# Fitting an antibody to an aromatic and polar patch on a transposase

How does a binder cover greasy rings when charged and polar groups sit right beside them? That is the problem at this site on an IS200/IS605 family transposase from the Bacteroidota/Chlorobiota group. Its helices and loops mix phenylalanine and tryptophan, which favor burial, with lysine, aspartate and asparagine, which need water or a polar partner.

The target sequence is: MPYTRLVLHAVWSVKERKPLMSKFNKDALCCHIREYATGKNIHLLNINGWLDHLHALISLSTDQNVATVMNLIKGESSYWANRNLFWAEHFGWQDDYFAVSVSRSHEERVYRYIENQEKHHRRKTYLDEYYEFIDRFKFENNLSKS

The starting antibody, an Fv made of VH and VL, is: VH: QVQLQESGPGLVKPSETLSLTCTVSGFPVSDALRHWVRQAPGKGLEWLGVILKGGITWYNTPFTSRLTISVDTSKNQFSLKLSSVTAADTAVYYCARGYDNYFDHWGQGTLVTVSS VL: EIVLTQSPDFQSVTPKEKVTITCRASQSVETFLHWYQQKPDQSPKLLIKHATTLVSGIPSRFSGSGSGTDFTLTINSLEAEDAATYYCQQAWDSPVTFGQGTKLEIK

The two are predicted to dock like this:
């Protein structure tokens, strides 16, 4: 039996970065995603968000990959959100997501960062956070592709 | 035309169950969030709870053990049951249609008095 | 839970005057703050949604402003029919809460 620790920090936004999520709807959606992940044997360590995006901390098993896990979570949560919650306009996720590996020494820090999304976004928009991640991890800017 | 109308007994004895029905017309009851709000005589508005489009319920904390909200899509109705009532539950009860964080249509309200 | 505090509790006003009602939230509700009018023996009627958006069919003399914790409902030229109690309401977080109300009377 292999010993693995593959943890990723995933971030994805509402289509067109529309600030559709009240704390009420965001909490309901995150609660559902936790239940769904459990039912699919996806080890979701934390999930939270703010107005227009979600963060998740996910431990991958050896038979899972990033694309499959992200497709399951985003696809089902979008379906559930539209079926169970009401939004000012049609709810949907952007096609893209951000995902990076998290070392064991950084897991607690990332966990707390995710937990405290309201605090982090008092003065910082998702777009500010997105560009910080792009710069830190040296990705190409993909916002125009959405 | 969207309309909501409360119906049910206007007098309920203490310790019994308050039961109200909201009859909806002008849209399918399943296509909106369904809320109950009450107003004690001379007082402000108090939110009781909501049933989400998929049937999940969210209740205000003081009512979690006593409140049941349900939907009957065949009759285009949703209902309130509040068990173990006391005089403190005397109020005008409103059903309301909600969207994201606001109530755009309200019933006319029905007074329910809890008295022996 | 989020407490909404309205000011004033009561105001006696003359027709044609400008009236301002405030609502302060105990924590930020962003723009998820709404205003209702309730006339005697009637159900509430939505006036303003999402802090600033005038609901279709509501007279343009009504307007809303603010975000975060401090919000204002303004009636620019009061009409006699505007005598009512006004409530602010948030549903940013559960439970949904209302302000205590502001009663306007005509002199």
């Amino acid at each position: 039996m292999p010993y693995t620790r593959l943890v990723l920090h995933a971030v994805w936004s509402v289509k067109e970065r529309k600030p559709l999520m009240s704390k009420f709807n965001k909490d309901a959606l995150c609660c559902h995603i936790r239940e769904y992940a459990t039912g699919k044997n996806i080890h979701l360590l934390n999930i939270n968000g703010w107005l227009d995006h979600l963060h998740a901390l996910i431990s991958l098993s050896t038979d899972q990959n990033v694309a499959t896990v992200m497709n399951l979570i985003k696809g089902e949560s979008s379906y559930w959100a539209n079926r169970n919650l009401f939004w000012a306009e049609h709810f949907g996720w952007q096609d893209d997501y951000f995902a990076v590996s998290v070392s064991r020494s950084h897991e607690e820090r990332v966990y707390r960062y995710i937990e405290n999304q309201e605090k982090h976004h008092r003065r910082k928009t998702y777009l500010d956070e997105y560009y910080e991640f792009i710069d830190r991890f040296k990705f190409e800017n993909n916002l125009s592709k959405s | 035309q969207v309309q909501l109308q409360e119906s049910g007994p206007g007098l309920v004895k203490p310790s019994e169950t308050l039961s109200l029905t909201c009859t909806v017309s002008g849209f399918p009851v399943s296509d909106a969030l369904r809320h109950w709000v009450r107003q004690a005589p001379g007082k402000g508005l108090e939110w009781l709870g909501v049933i989400l489009k998929g049937g999940i319920t969210w209740y205000n904390t003081p009512f979690t053990s006593r409140l049941t909200i349900s939907v009957d899509t065949s009759k285009n109705q949703f209902s309130l049951k509040l068990s173990s009532v006391t005089a403190a539950d005397t109020a005008v009860y409103y059903c309301a249609r909600g969207y994201d964080n606001y109530f755009d249509h309200w019933g006319q309200g029905t007074l329910v008095t809890v008295s022996s | 839970e989020i407490v909404l505090t309205q000011s004033p509790d009561f105001q006696s006003v003359t027709p044609k005057e400008k009236v301002t009602i405030t609502c302060r939230a105990s924590q930020s509700v962003e723009t998820f703050l709404h205003w209702y009018q309730q006339k005697p023996d009637q159900s509430p009627k939505l006036l303003i949604k999402h802090a600033t958006t005038l609901v279709s069919g509501i007279p343009s003399r009504f307007s809303g402003s603010g975000s975060g914790t401090d919000f204002t409902l303004t009636i620019n030229s009061l009409e006699a029919e505007d005598a009512a109690t006004y409530y602010c309401q948030q549903a940013w977080d559960s439970p949904v809460t209302f302000g205590q109300g502001t009663k306007l009377e005509i002199k």

Every structure here is computed, and each gain, loss or lack of change in binding is likewise an estimate rather than a measurement. Residues are numbered sequentially along each chain. Antibody residues are marked VH or VL, and unmarked residues belong to the target.

## CDR-H2 against the target's helices

What does VH Trp58→Tyr do, given that the tryptophan rests against Phe24 and Ala28? The edit is predicted to boost binding, and this design becomes the parent sequence. Tyrosine keeps the Phe24 contact and gives up Ala28, while VH Lys53 loses a backbone hydrogen bond with Asn84. These losses do not explain the gain, though the smaller ring may fit more comfortably beside Phe24.

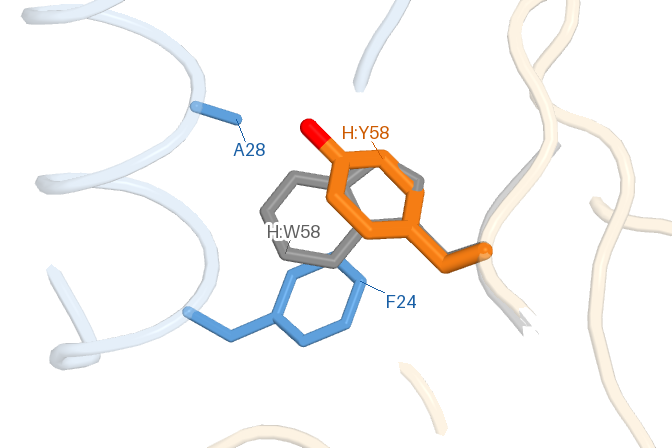
VH Trp58→Tyr, with the old side chain in gray, the new one in orange and target residues Phe24 and Ala28 in blue. These views use one predicted model apiece and draw its polar contacts as dashes; a bond that most other predictions lack is treated as absent in the text.

How about VH Tyr58→Ser, which replaces that ring on Phe24 with a short polar group? The modelled interaction gets weaker, so tyrosine stays. Serine only grazes Phe24, suggesting that a hydroxyl is of little use here without the reach and surface of a ring.

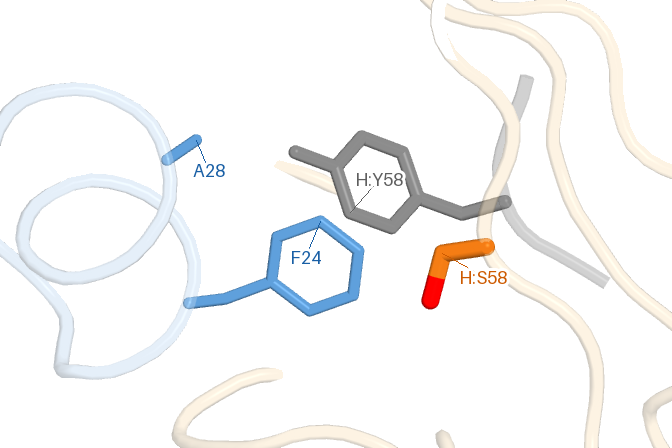
VH Tyr58→Ser beside target residues Phe24 and Ala28.

Nearby, VH Leu52 leans on Leu85, so what follows from VH Leu52→Val? Predicted binding holds about level, and the parent sequence keeps leucine. Valine meets Asn84 and Phe86 instead, VH Val50 reaches Phe86, and VH Lys53 and VH Gly54 form backbone hydrogen bonds with Arg83. However, VH Lys53 loses its hydrogen bond to Asn82 and its packing against Asn84 and Phe86, so the changes may cancel.

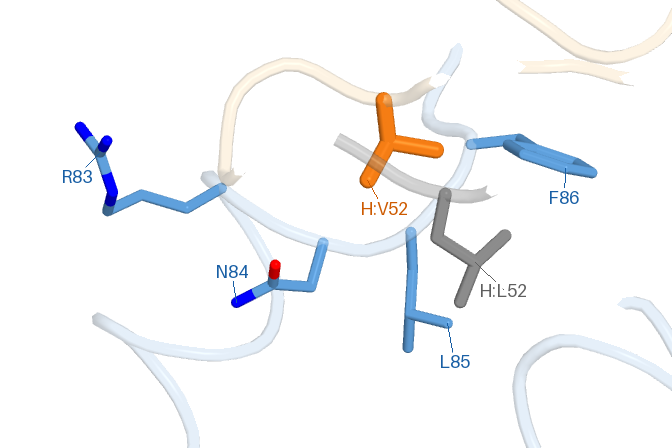
VH Leu52→Val with target residues Arg83, Asn84, Leu85 and Phe86.

## Around target Ser22, Lys23 and Phe24

In CDR-L1, VL Phe32 lies against Ser22 in a target loop. Does VL Phe32→Tyr make a difference? The modelled interaction is essentially unchanged, and the edit is not kept. Tyrosine preserves the packing and hydrogen-bonds to the backbone of Leu20 and Ser22, while VH Lys53 gains contact with Leu85. The new bonds may only repay the cost of taking those polar groups out of water.

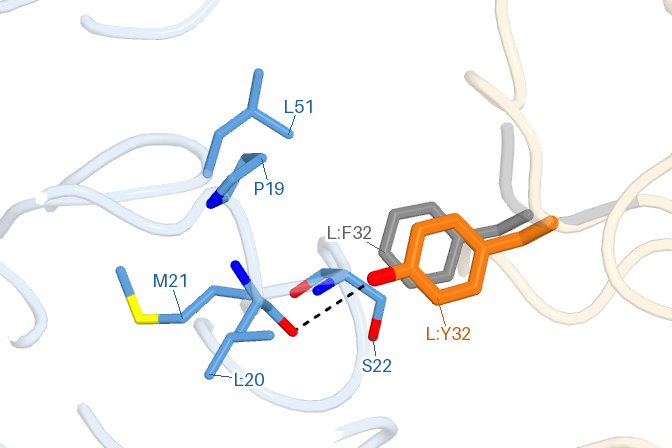
VL Phe32→Tyr with target residues Pro19, Leu20, Met21, Ser22 and Leu51.

What happens with VH Asn101→Tyr + VL Asp93→Ser? The asparagine, in CDR-H3, just brushes Phe24 and Asn25. The aspartate, in CDR-L3, lies against Lys23 and forms a salt bridge with it, but also sits near the like charge of Asp27. Together the edits are predicted to diminish binding, and both are dropped.

VH Tyr101 contacts Phe24 and hydrogen-bonds to Asn25, while VL Ser93 touches Lys23 without a salt bridge and VH Leu52 leaves Leu85. The lost charge is a plausible cause, although this design cannot separate the two edits.

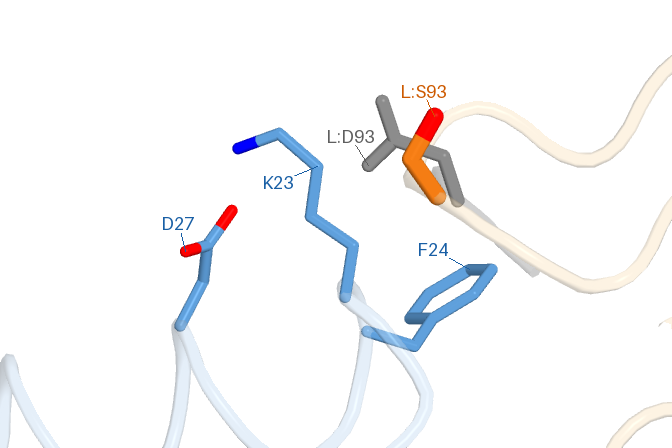
VL Asp93→Ser near target residues Lys23, Phe24 and Asp27.

And if Lys23's salt-bridge partner changes alone, through VL Asp93→Leu? The result is a weaker modelled interaction, so aspartate remains. Leucine still lies along Lys23 but cannot pair with its charge, and VH Leu52 again loses Leu85. Attraction to Lys23 appears to outweigh any repulsion from Asp27.

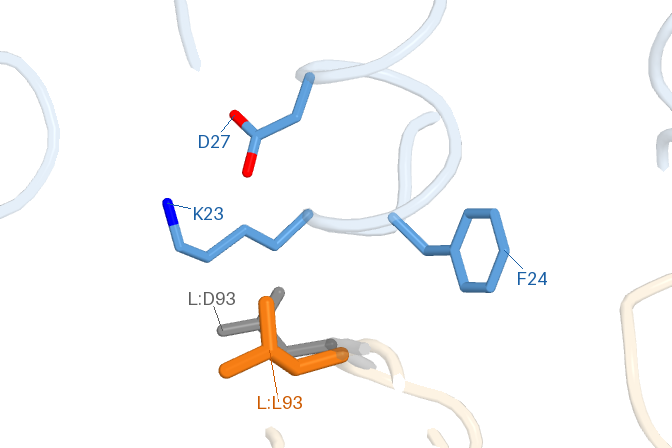
VL Asp93→Leu near target residues Lys23, Phe24 and Asp27.

Back at the ring that covers Ser22, how does VL Phe32→Ser fare? It is predicted to diminish binding sharply and is discarded. Serine makes no lasting contact with the target, though VH Lys53 picks up Leu85. Since tyrosine is tolerated here, the likely problem is the missing bulk of the ring.

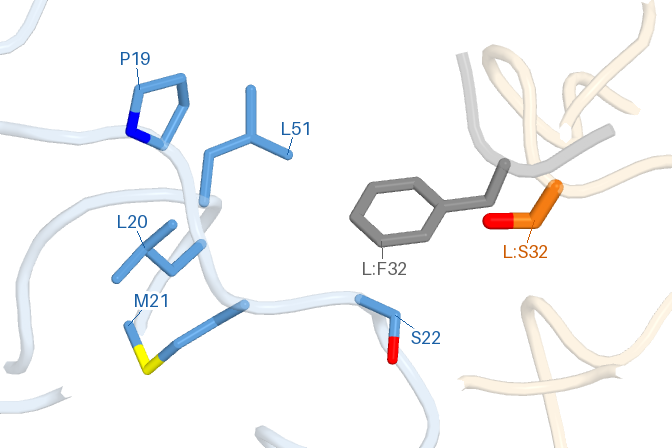
VL Phe32→Ser with target residues Pro19 through Ser22 and Leu51.

VL Ser94 in CDR-L3 touches Phe24, so what does the extra methyl of VL Ser94→Thr bring? Predicted binding hardly moves, and serine is retained. Threonine keeps the same contact, VH Leu52 shifts from Leu85 to Phe24, and VH Lys53 meets Leu85. There seems to be room for the methyl but little reward for it.

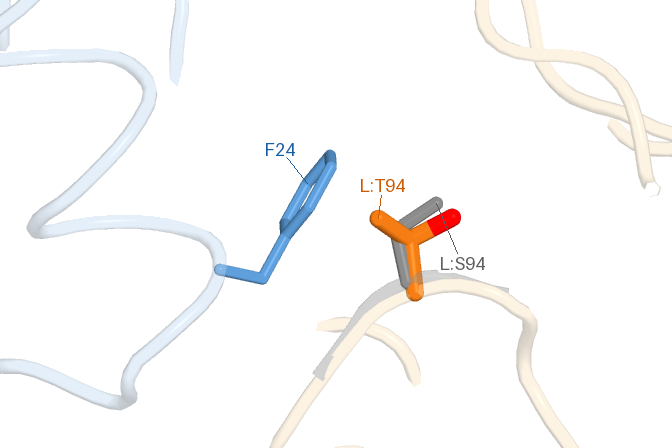
VL Ser94→Thr beside target residue Phe24.

## The loops around target Phe86 and Phe24

In CDR-H1, VH Leu33 sits against Phe86. What comes of making it polar with VH Leu33→Gln? The modelled interaction gets stronger, and the edit joins VH Tyr58 in the parent sequence. Glutamine still contacts Phe86, while elsewhere VH Asp100 gains a hydrogen bond to Asn25 and VH Leu52 loses Leu85. The benefit may be indirect, with glutamine preserving the packing while letting CDR-H3 settle against Asn25.

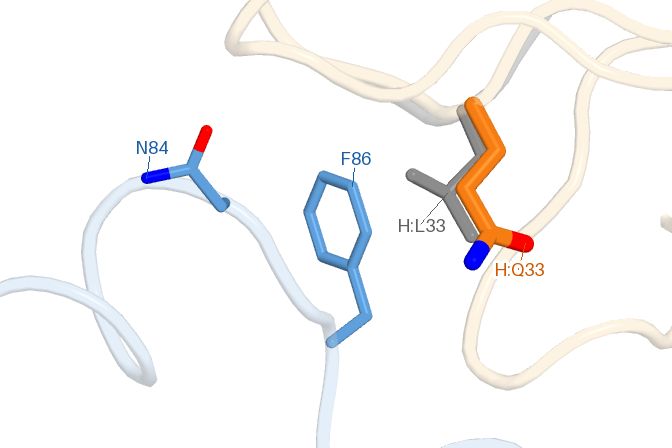
VH Leu33→Gln with target residues Asn84 and Phe86.

How does the interface respond to VH Asp31→Val + VH Asn101→Val? The CDR-H1 aspartate only skims Phe86, and the asparagine now rests on Phe24. This pair makes the modelled interaction much weaker, and neither edit is carried forward.

Neither valine holds a steady contact, and hydrogen bonds from VH Asp100 to Asn25 and from the VH Gly54 backbone to Asn84 disappear. Branched nonpolar side chains may disturb the loop shapes supporting those bonds, but each edit's share is unknown.

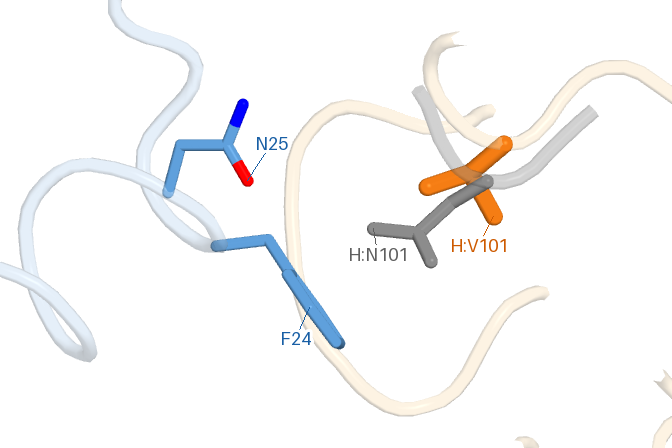
VH Asn101→Val beside target residues Phe24 and Asn25.

What about VH Tyr58→Phe + VL Phe32→Met, which alters the rings on Phe24 and Ser22 respectively? The combination is predicted to diminish binding greatly, so the parent sequence stands. VH Phe58 touches Phe24 and Ala28, and VL Met32 still reaches Ser22.

Other contacts appear, including VH Trp47 with Phe24 and VH Ile56 with Cys31, but VH Gln33 loses Phe86 and VH Lys53 lets go of Asn82 and Arg83. Removing the VH hydroxyl, the VL ring or both may change how the antibody seats itself.

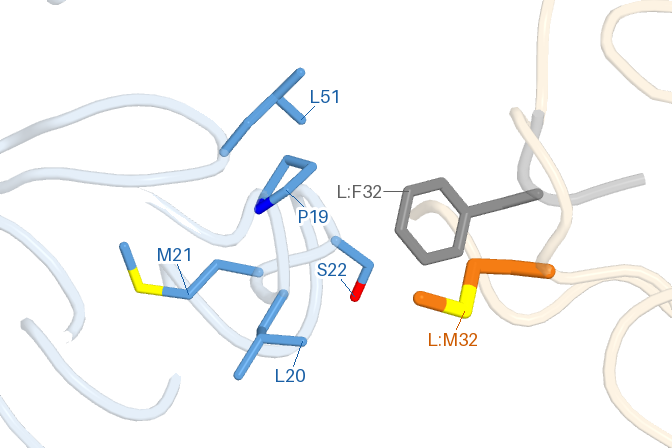
VL Phe32→Met with target residues Pro19 through Ser22 and Leu51.

What does VH Asn101→Tyr do by itself, replacing the asparagine on Phe24? It leaves predicted binding about the same and is not adopted. Tyrosine keeps that contact, VL Phe32 gains Met21 and VL Val96 gains Phe24, perhaps offsetting CDR-H2's lost hydrogen bonds to Asn82 and Asn84. This points toward VL Asp93→Ser as the costly half of the earlier pair, though the parent sequence has since changed.

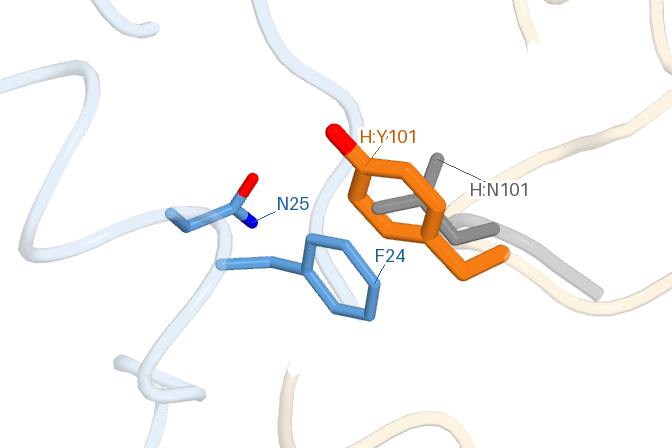
VH Asn101→Tyr beside target residues Phe24 and Asn25.

## CDR-L3 along target Lys23

What if VL Asp93→Glu lengthens the acid that pairs with Lys23 and sits near Asp27? The modelled interaction is about as strong as before, and aspartate stays. Glutamate touches Lys23 but shows neither the salt bridge nor the close approach to Asp27. Because serine and leucine also lose both, glutamate may fare better by retaining a looser attraction to the lysine.

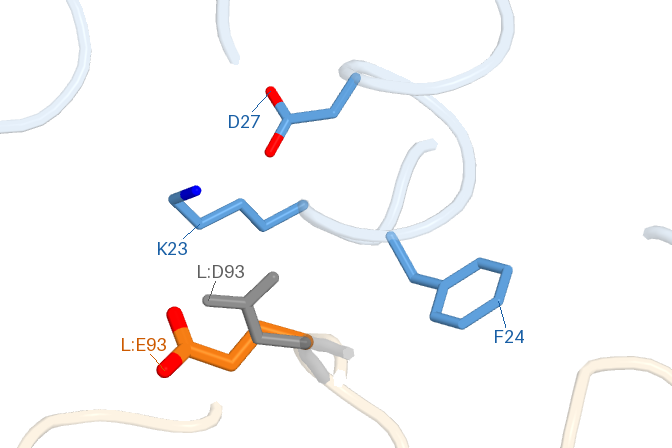
VL Asp93→Glu near target residues Lys23, Phe24 and Asp27.

Where does VH Phe103→Lys + VL Trp92→Tyr lead? The CDR-H3 phenylalanine has no stable target contact, whereas the tryptophan touches Ser22, Lys23, Trp50 and Leu51 and makes backbone-to-backbone hydrogen bonds with Lys23 and Phe24. The pair is predicted to boost binding, and both edits are kept.

VL Tyr92 gives up Trp50 and Leu51 but retains the rest, and VH Lys103 makes no steady contact either. VH Leu52 gains Phe24 and VL Phe32 gains Met21, while CDR-H2 loses hydrogen bonds to Asn82 and Asn84. The smaller ring may let its neighbors fit more closely, or lysine may act through loop shape or charge, so neither edit can take the credit alone.

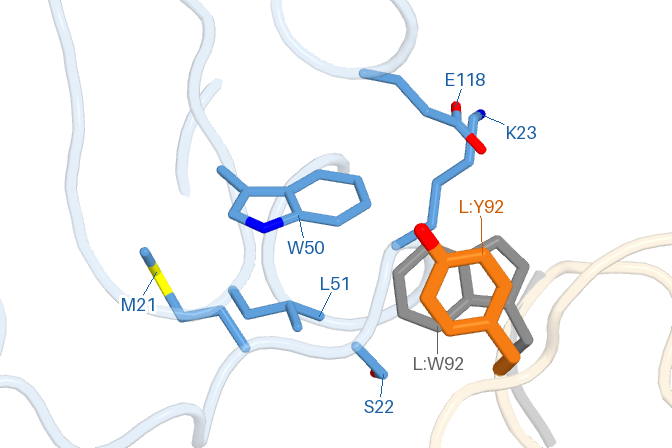
VL Trp92→Tyr with target residues Met21, Ser22, Lys23, Trp50, Leu51 and Glu118.

## The whole interface

The best design overall carries VH Leu33→Gln + VH Trp58→Tyr + VH Phe103→Lys + VL Trp92→Tyr. It is predicted to bind far better than the starting antibody, and its interface is modelled with confidence.

Its sequence is: VH: QVQLQESGPGLVKPSETLSLTCTVSGFPVSDAQRHWVRQAPGKGLEWLGVILKGGITYYNTPFTSRLTISVDTSKNQFSLKLSSVTAADTAVYYCARGYDNYKDHWGQGTLVTVSS VL: EIVLTQSPDFQSVTPKEKVTITCRASQSVETFLHWYQQKPDQSPKLLIKHATTLVSGIPSRFSGSGSGTDFTLTINSLEAEDAATYYCQQAYDSPVTFGQGTKLEIK

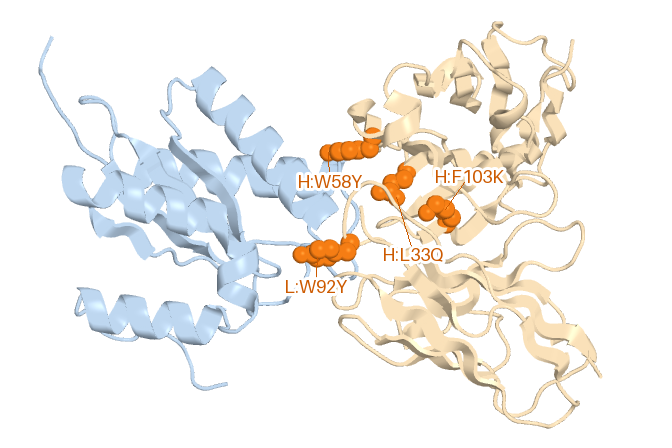
The final complex, with the target in pale blue, the antibody in pale orange and side chains that differ from the start as orange spheres.

The predictions favor a binder that surrounds two target rings. Phe24 is held by VH Leu52, VH Tyr58, VH Asn101 and VL Ser94, and Phe86 by VH Gln33, VH Lys53, VH Tyr99 and VH Asp100, which also hydrogen-bonds to Asn25. Polar side chains can do this packing, with glutamine preferred to leucine at VH 33.

They also favor tyrosine at VH 58, an aromatic ring at VL 32 over Ser22, and an acid at VL 93 beside Lys23. At VL 92, either ring tried preserves the backbone hydrogen bonds to Lys23 and Phe24. They argue against shrinking VH 58 or VL 32 to serine, removing the charge at VL 93, placing valines at both VH 31 and VH 101, or combining VH Phe58 with VL Met32.